Scientist: What surface of the target does this binder cover?

Colleague: A mostly helical patch of an aldo/keto reductase from Carnobacteriaceae, where hydrophobic and charged side chains sit together. The structures and binding effects are all predictions, not measurements, and may be mistaken.

Scientist: Here is the target: MKQHVKMTTLLNNGQKIPLIGLGTYPLKGNSAETIVYEALKKGYRLIDTAAMYGNEEEVGRAIRRAISEGVPREEITIVTKIWKTDMGFSKTLRAFAKSYEALKLDMIDVVLIHWPDVAREKNIATWKALEEIYYSGKVRAIGVSNFSPEQLIDLLKMADIKPILNQYSCYPGQSQEQLRVFCEKENIRSMAYSPIHQGGILSDQDIQQLAEKYQKTPAQIALRWNIQRGVIPIPKTASSNRLEENFAVFDFELTDKEMALLLAKG

And the starting 79-residue minibinder: QNWTPEERARLQEEFRRYFREEFKEAREADGLDPDHHRGPGNDSPSERAVSAKVLDYLIANPRLFSDHDSDEEFFGFSF

The predicted pose of the binder on its target:
């Protein structure tokens, strides 16, 4: 059993998802294809993209290449998203068809609403299109991104299928603890983009001291903190070196006091 | 797919007409008013089967409605 398989958690539909993934924004072209392929060869199994990123074709090629070289498709979770201008029932179906064709994977693991609309009815119509896509068998799970508790409550009143996850910006200094607790109570998985906030947390003295204590980098401390809270980070990187660093967060554990210290930063 | 604007418009209308009738038949088959839309997410079992066919058609023709922003609510899913 490869190390990455031991690092999964259950979703509200009984399926497994990796505890860490790779964000692909803003990579495009050959850069996106190369880094996604390298990540898969290094053991990553969760890849986050979106229609708006403009890289779904390259991500799809990287995934298909890794599969042809022996990575099992069933271990890979590919996430994409419906952009704001594609919201609405029929527009979402069309946008999904384009993403489906671009990725060329026969099935997409997760499709998210990328951002909520201020109009509740637009969110519901988009969700109903995602539910039809789910019933067609072309997507394994559907979820949201950047939804507030109020927006989730409104959606849940009308949903046949509960969102599998909510993706949002989350790092030490912006813990999103109220939103995280709400999602946990509803069995909606939290997933964190910008989990190291472009390095802004790397100068924090407490984080640096924890990095020294555990012989890790400040980035690894921030990633581990989210993982221990039940939040799946999807750090982005253009660098092969950082792929390995970001993945090496499963051989240490922060204490409860250390977790509280980082939570208190905001 | 290299449709002229006129060819695309014709194919869009043929698509709408065909699937509108499929949804009417699906509603009738499930004992519902064939002319009464109940809104997105209220699909009956037979309507859901038609929705699956529409999705397959859109996947085979991903550019069919790429020039259309305002008519999705009318072609049988969103009414």
């Amino acid at each position: 059993m490869k190390q990455h398989v031991k690092m999964t958690t259950l979703l509200n539909n009984g399926q497994k998802i990796p505890l860490i993934g790779l964000g692909t924004y803003p990579l495009k072209g050959n850069s996106a294809e190369t880094i996604v392929y390298e990540a898969l060869k290094k053991g990553y199994r969760l890849i986050d993209t979106a229609a708006m990123y403009g890289n779904e074709e390259e991500v799809g090629r990287a995934i298909r290449r890794a599969i042809s070289e022996g990575v099992p498709r069933e271990e890979i979770t590919i996430v994409t998203k419906i952009w704001k201008t594609d919201m609405g029932f029929s527009k979402t179906l069309r946008a999904f068809a384009k993403s489906y064709e671009a990725l060329k994977l026969d099935m997409i693991d997760v499709v998210l609403i990328h951002w909520p609309d201020v109009a509740r009815e637009k969110n519901i119509a988009t969700w109903k299109a995602l539910e039809e896509i789910y019933y067609s068998g072309k997507v394994r799970a559907i979820g949201v991104s950047n939804f507030s508790p109020e927006q989730l409550i409104d959606l849940l009143k009308m949903a046949d299928i509960k969102p599998i996850l909510n993706q949002y910006s989350c790092y030490p200094g912006q813990s999103q603890e109220q939103l995280r607790v709400f999602c946990e109570k509803e069995n909606i998985r939290s997933m964190a983009y910008s989990p190291i906030h472009q390095g802004g947390i790397l100068s924090d003295q407490d984080i640096q001291q924890l990095a020294e204590k555990y012989q890790k980098t400040p980035a690894q401390i921030a990633l581990r903190w989210n993982i221990q809270r039940g939040v799946i980070p999807i750090p982005k990187t253009a660098s092969s070196n950082r792929l390995e660093e970001n993945f090496a967060v499963f051989d240490f554990e922060l204490t409860d006091k250390e977790m509280a210290l980082l939570l208190a930063k905001g | 797919q290299n449709w002229t604007p006129e060819e695309r418009a014709r194919l869009q209308e043929e698509f709408r007409r065909y699937f509108r009738e499929e949804f009417k038949e699906a509603r009738e088959a499930d004992g519902l008013d064939p002319d009464h839309h109940r809104g997105p997410g209220n699909d009956s079992p037979s309507e859901r089967a038609v929705s699956a066919k529409v999705l397959d058609y859109l996947i085979a023709n991903p550019r069919l409605f790429s020039d259309h922003d305002s008519d999705e609510e009318f072609f049988g899913f969103s009414f």

Each design edits the best binder so far, the template. What's the binding outcome of Asp69→Ser?

Colleague: A predicted improvement, so Ser69 enters the template. The starting binder cannot be placed reliably, whereas this loop serine makes a backbone hydrogen bond to the target's Arg94. With no earlier pose to compare, the side chain's role is unclear.

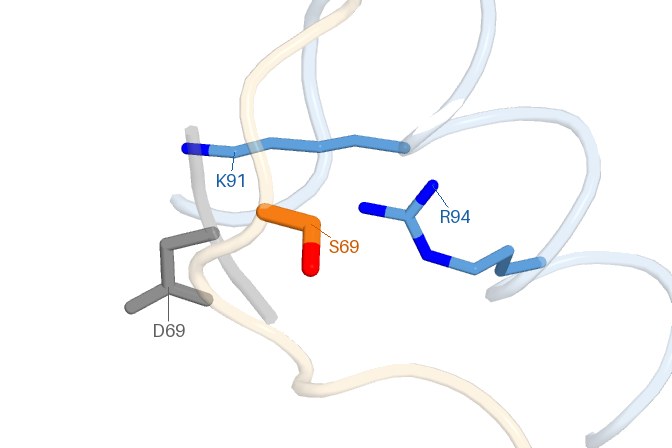
Asp69→Ser near target Lys91 and Arg94, with the old side chain gray, the new one orange and target residues blue. Here and below, any dashes link polar atoms that lie close in one sampled model; the text goes by what most predictions agree on, which may be fewer bonds.

Scientist: Are Ile59→Met and Ser69→His together expected to enhance or reduce affinity?

Colleague: They are expected to reduce it, so the template stays. Ile59, in binder helix 2, rests against the target's Ala97, Tyr100 and Lys138, while Ser69 bonds to its Arg94. With both replaced, the pose becomes uncertain, and either edit could be responsible.

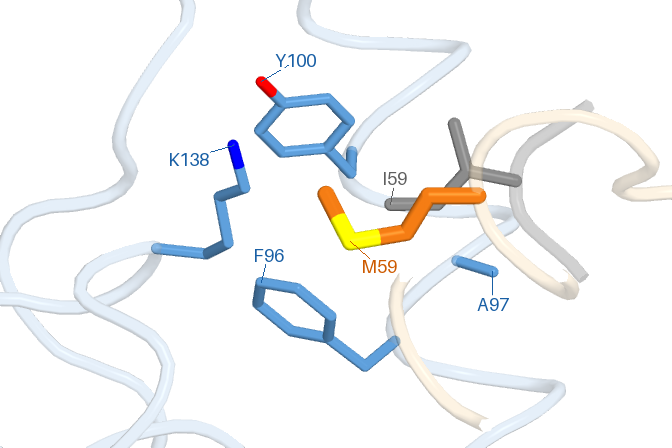
Ile59→Met near target Phe96, Ala97, Tyr100 and Lys138.

Scientist: Is complex formation favoured or disfavoured by Phe74→Pro?

Colleague: Disfavoured, in the prediction. Phe74, in binder helix 3, lies against the target's Ser90 and Arg94, and the proline design has no dependable pose. Proline removes the aromatic ring and a backbone NH, so it may cost both packing and helix stability.

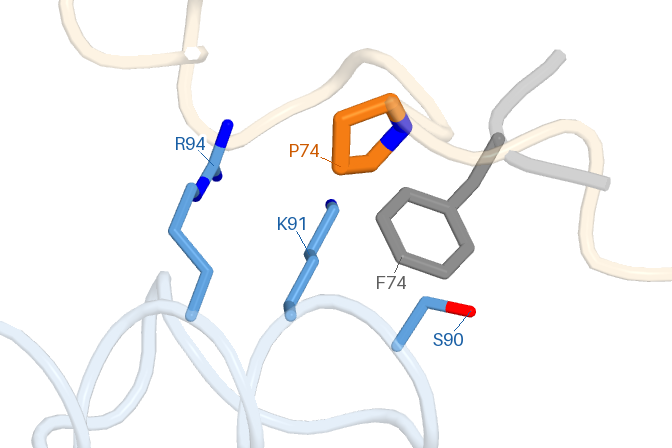
Phe74→Pro near target Ser90, Lys91 and Arg94.

Scientist: Briefly, what is the expected effect of Asp43→Phe?

Colleague: It is expected to enhance binding greatly, and it is carried forward. This loop aspartate puts a negative charge beside the target's Glu132. Phenylalanine instead packs against target Glu132 and Phe89, and binder Phe79 also reaches Phe89. The gain probably combines relief of repulsion with new hydrophobic contact.

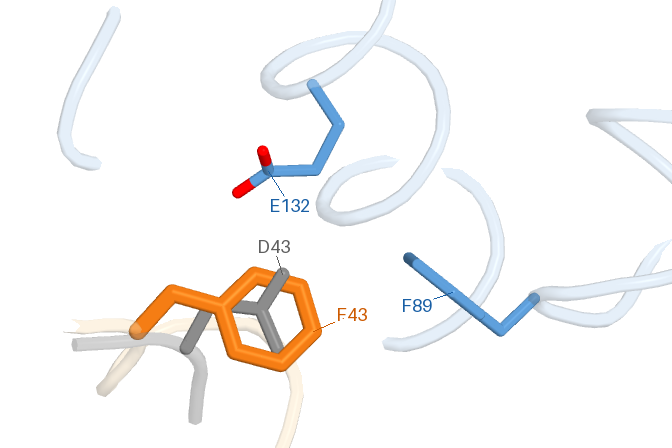
Asp43→Phe near target Phe89 and Glu132.

Scientist: Would the Leu55→Val design bind more weakly than the template, or more strongly?

Colleague: More weakly, by the prediction. Leu55, in helix 2, nestles against the target's Phe96, Ile133 and Lys138; valine reaches its Ile133 and Ser136. Binder Ile59 also loses target Glu101. New contacts, including a salt bridge from binder Arg48 to target Asp160, apparently cannot compensate for the shorter side chain.

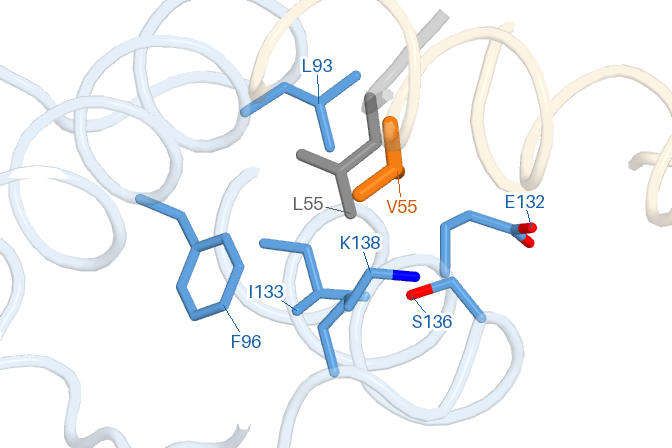
Leu55→Val near target Phe96, Ile133, Ser136 and Lys138.

Scientist: What's the binding outcome of Phe75→Val?

Colleague: A large predicted reduction. Phe75, in helix 3, sits against the target's Phe89, whereas valine only grazes its Lys128. The binder shifts, losing Asp71's hydrogen bonds to target Ser90 and Ile59's contact with target Glu101. The large ring seems to hold this helix in position.

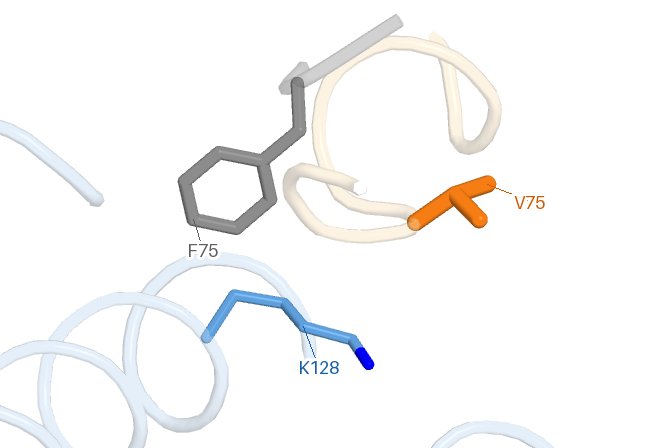
Phe75→Val near target Lys128, with the old binder overlaid on the new pose.

Scientist: Is Asp71→Pro expected to be affinity-enhancing or affinity-reducing?

Colleague: Expected to be sharply reducing. Asp71, in helix 3, hydrogen-bonds to both the backbone and side chain of the target's Ser90. Proline makes neither bond and leans on target Lys91, probably a poor exchange for that polar anchor.

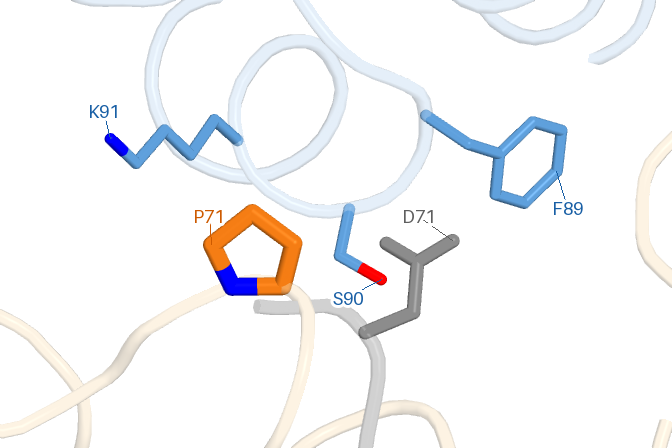
Asp71→Pro near target Phe89, Ser90 and Lys91.

Scientist: Does Ser51→Lys favour or disfavour complex formation?

Colleague: It is predicted to disfavour it strongly. Ser51, in helix 2, hydrogen-bonds to the target's Glu132. Lysine might seem a natural partner for glutamate, yet no reliable pose emerges. Perhaps a long, charged side chain is hard to accommodate here.

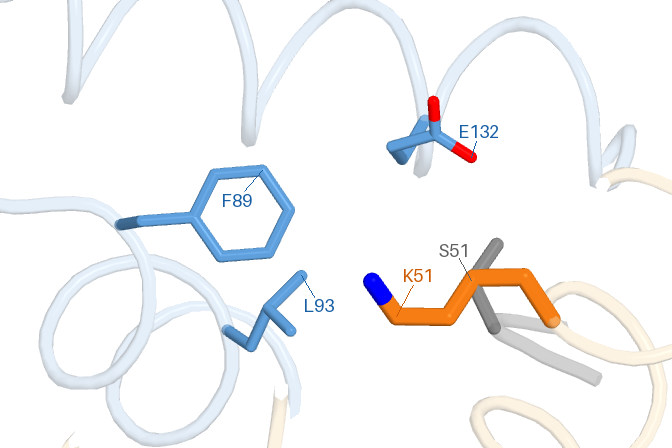
Ser51→Lys near target Phe89, Leu93 and Glu132.

Scientist: In short, what should Leu55→Phe do to binding?

Colleague: It is expected to diminish it greatly. Leucine's fit against the target's Phe96, Ile133 and Lys138 gives way to an uncertain pose. Both side chains are hydrophobic, so the ring's bulk or rigidity is the likelier problem.

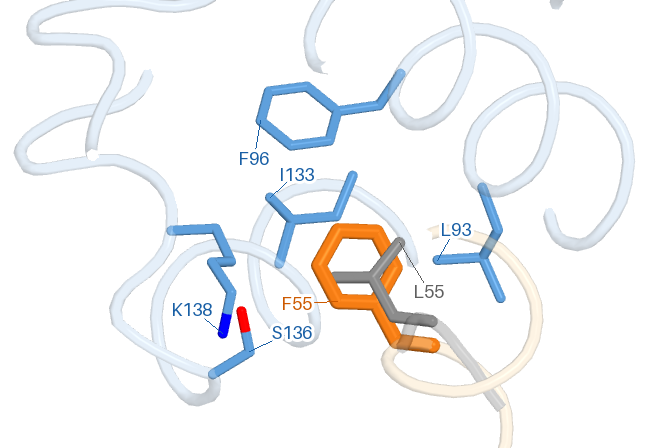
Leu55→Phe near target Leu93, Phe96, Ile133 and Lys138.

Scientist: Would Pro40→Met make binding weaker or stronger than the template's?

Colleague: Weaker, as modelled. Either residue in this loop contacts the target's Phe89, but with methionine, binder Phe79 no longer does. Proline's rigidity may help organise the packing around that ring.

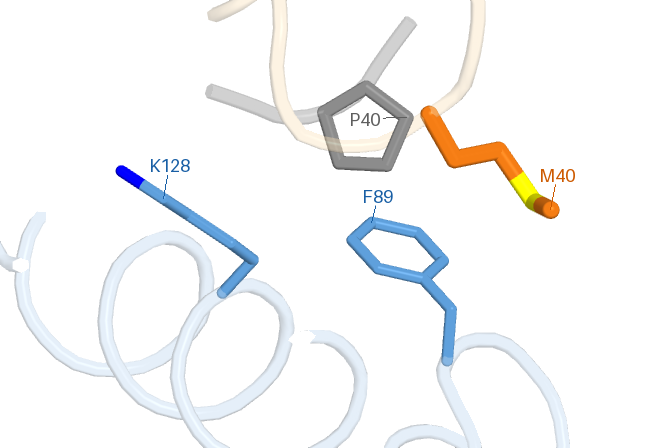
Pro40→Met near target Phe89 and Lys128.

Scientist: What's the binding outcome of Phe65→Tyr with Phe75→Tyr?

Colleague: A predicted reduction. Loop residue 65 still just brushes the target's Arg94, and residue 75 still meets its Phe89. Each edit adds a hydroxyl, but the contacts neither explain the drop nor single out one edit.

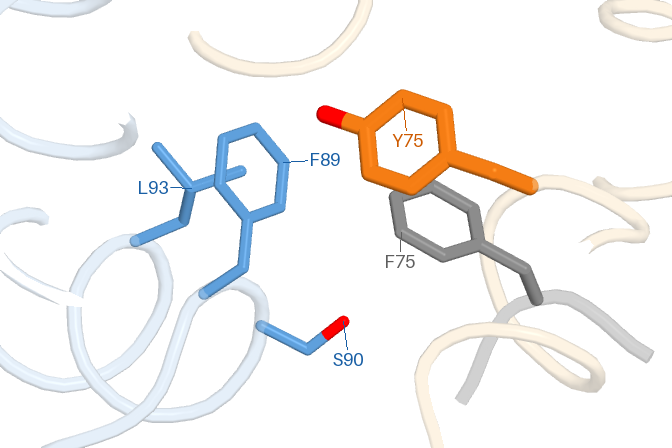
Phe75→Tyr near target Phe89, Ser90 and Leu93.

Scientist: Should Leu55→Ala raise or lower affinity?

Colleague: It is expected to lower it substantially. A lone methyl group probably cannot span the target's Phe96, Ile133 and Lys138 as leucine does, and the binder's placement becomes doubtful.

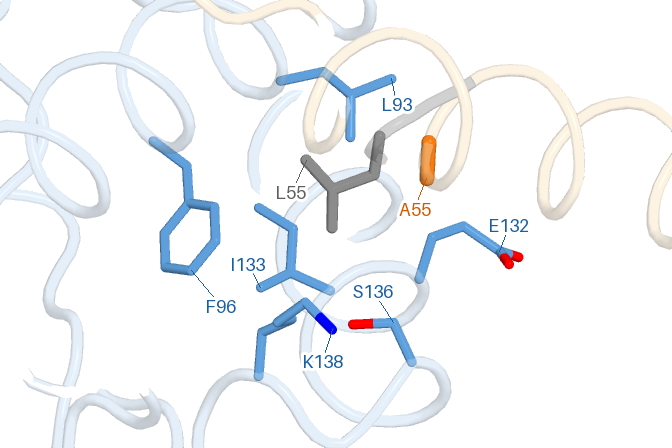
Leu55→Ala near target Phe96, Ile133 and Lys138.

Scientist: Is complex formation favoured or disfavoured by Ser66→Asp with His68→Val?

Colleague: Favoured, in the prediction, and both loop edits join the template. Ser66 hardly reaches the target's Arg94, whereas aspartate forms a salt bridge with its Lys98. His68 hydrogen-bonds to target Ser90 and Arg94 and packs against both and Lys91; valine makes only a backbone hydrogen bond to Arg94. Binder Phe79 also leaves target Phe89. The new charge pair may outweigh these losses, but neither edit is assessed alone.

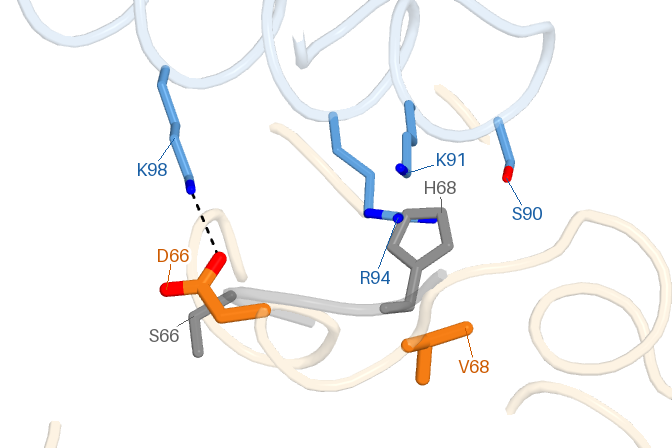
Ser66→Asp and His68→Val near target Ser90, Lys91, Arg94 and Lys98.

Scientist: What's the short answer for Phe65→Tyr alone on this template?

Colleague: It is expected to diminish binding greatly. Phe65 now packs against the target's Arg94, and tyrosine keeps that contact and adds a backbone hydrogen bond. Binder Phe79 regains target Phe89, but binder Leu58 loses Arg94. The hydroxyl may disturb nearby packing, though the contacts hardly explain so large a drop.

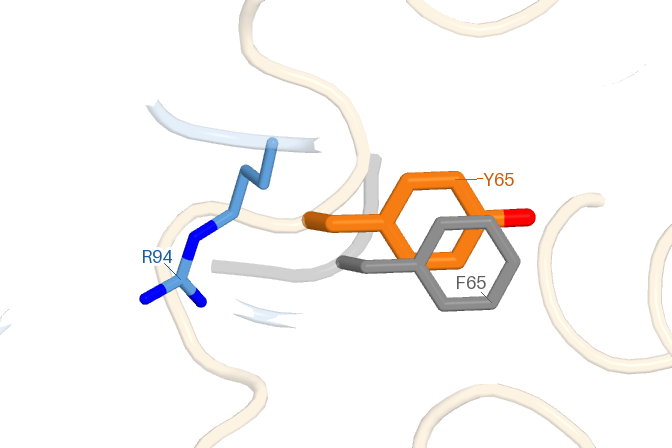
Phe65→Tyr near target Arg94.

Scientist: Would the Leu55→Tyr design bind more weakly or more strongly?

Colleague: Far more weakly, by the prediction. On the target, tyrosine keeps Ile133, trades Phe96 and Lys138 for Leu93, Glu132 and Ser136, and hydrogen-bonds to the backbones of Ala129 and Ile133. Meanwhile binder Ser51 loses its bond to Glu132, and Ile59 its contact with target Glu101. With smaller and larger replacements all faring worse, leucine's shape seems to matter.

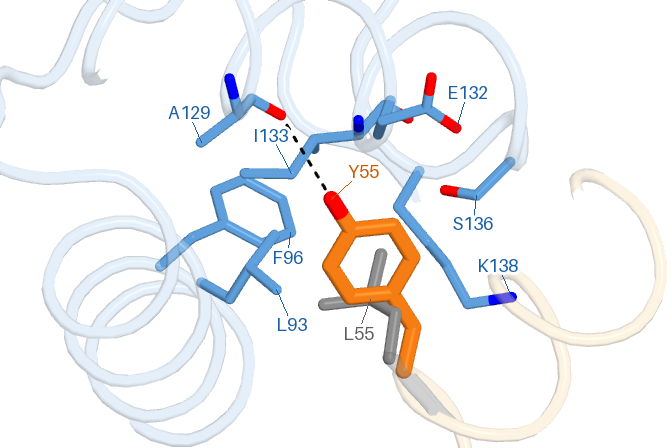
Leu55→Tyr near target Leu93, Ala129, Glu132, Ile133 and Ser136.

Scientist: What's the binding outcome of Ser51→Leu?

Colleague: A predicted improvement, and the template takes it. Leucine replaces the hydrogen bond to the target's Glu132 with packing against that residue. Binder Pro40 gains target Lys128, while Ile59 loses target Glu101. Leucine suits helices and may cover glutamate's nonpolar stem without the charge that lysine brings.

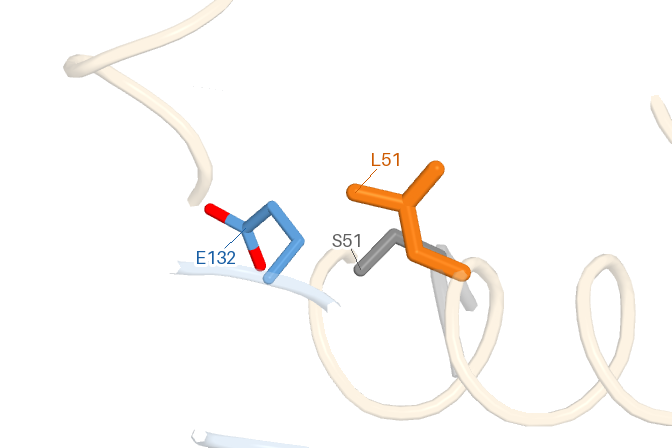
Ser51→Leu near target Glu132.

Scientist: Which design is best overall?

Colleague: That one, carrying Asp43→Phe, Ser51→Leu, Ser66→Asp, His68→Val and Asp69→Ser. It is predicted to bind far better than the start, with a confidently modelled interface: QNWTPEERARLQEEFRRYFREEFKEAREADGLDPDHHRGPGNFSPSERAVLAKVLDYLIANPRLFDDVSSDEEFFGFSF

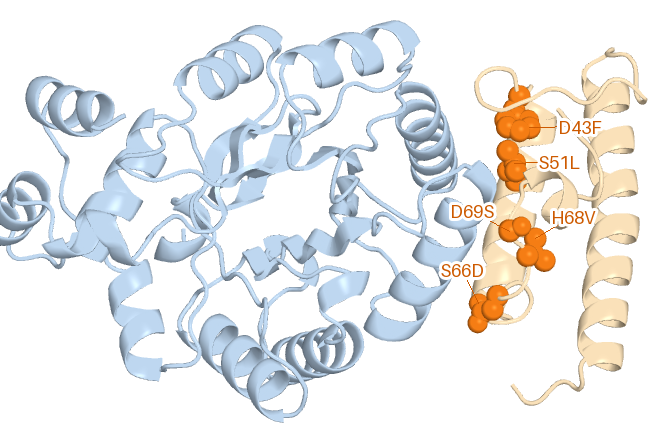
The final complex, with the target pale blue, the binder pale orange and side chains that differ from the start as orange spheres.

Scientist: So what does this target want from a binder?

Colleague: The predictions favour well-fitted hydrophobic side chains. Binder Pro40, Phe43 and Phe75 gather around target Phe89, and Phe65 and Phe74 lie against target Arg94. Along helix 2, Leu51 meets target Glu132, Leu55 fits target Phe96 and Ile133, and Ile59 covers target Ala97 and Tyr100.

They also favour acidic residues with suitable partners: binder Asp71 with target Ser90 and, less certainly, Asp66 with target Lys98. They argue against negative charge at binder position 43, lysine at 51, smaller or aromatic residues at 55, methionine at 40, tyrosine at 65, valine at 75, and proline at 71 or 74.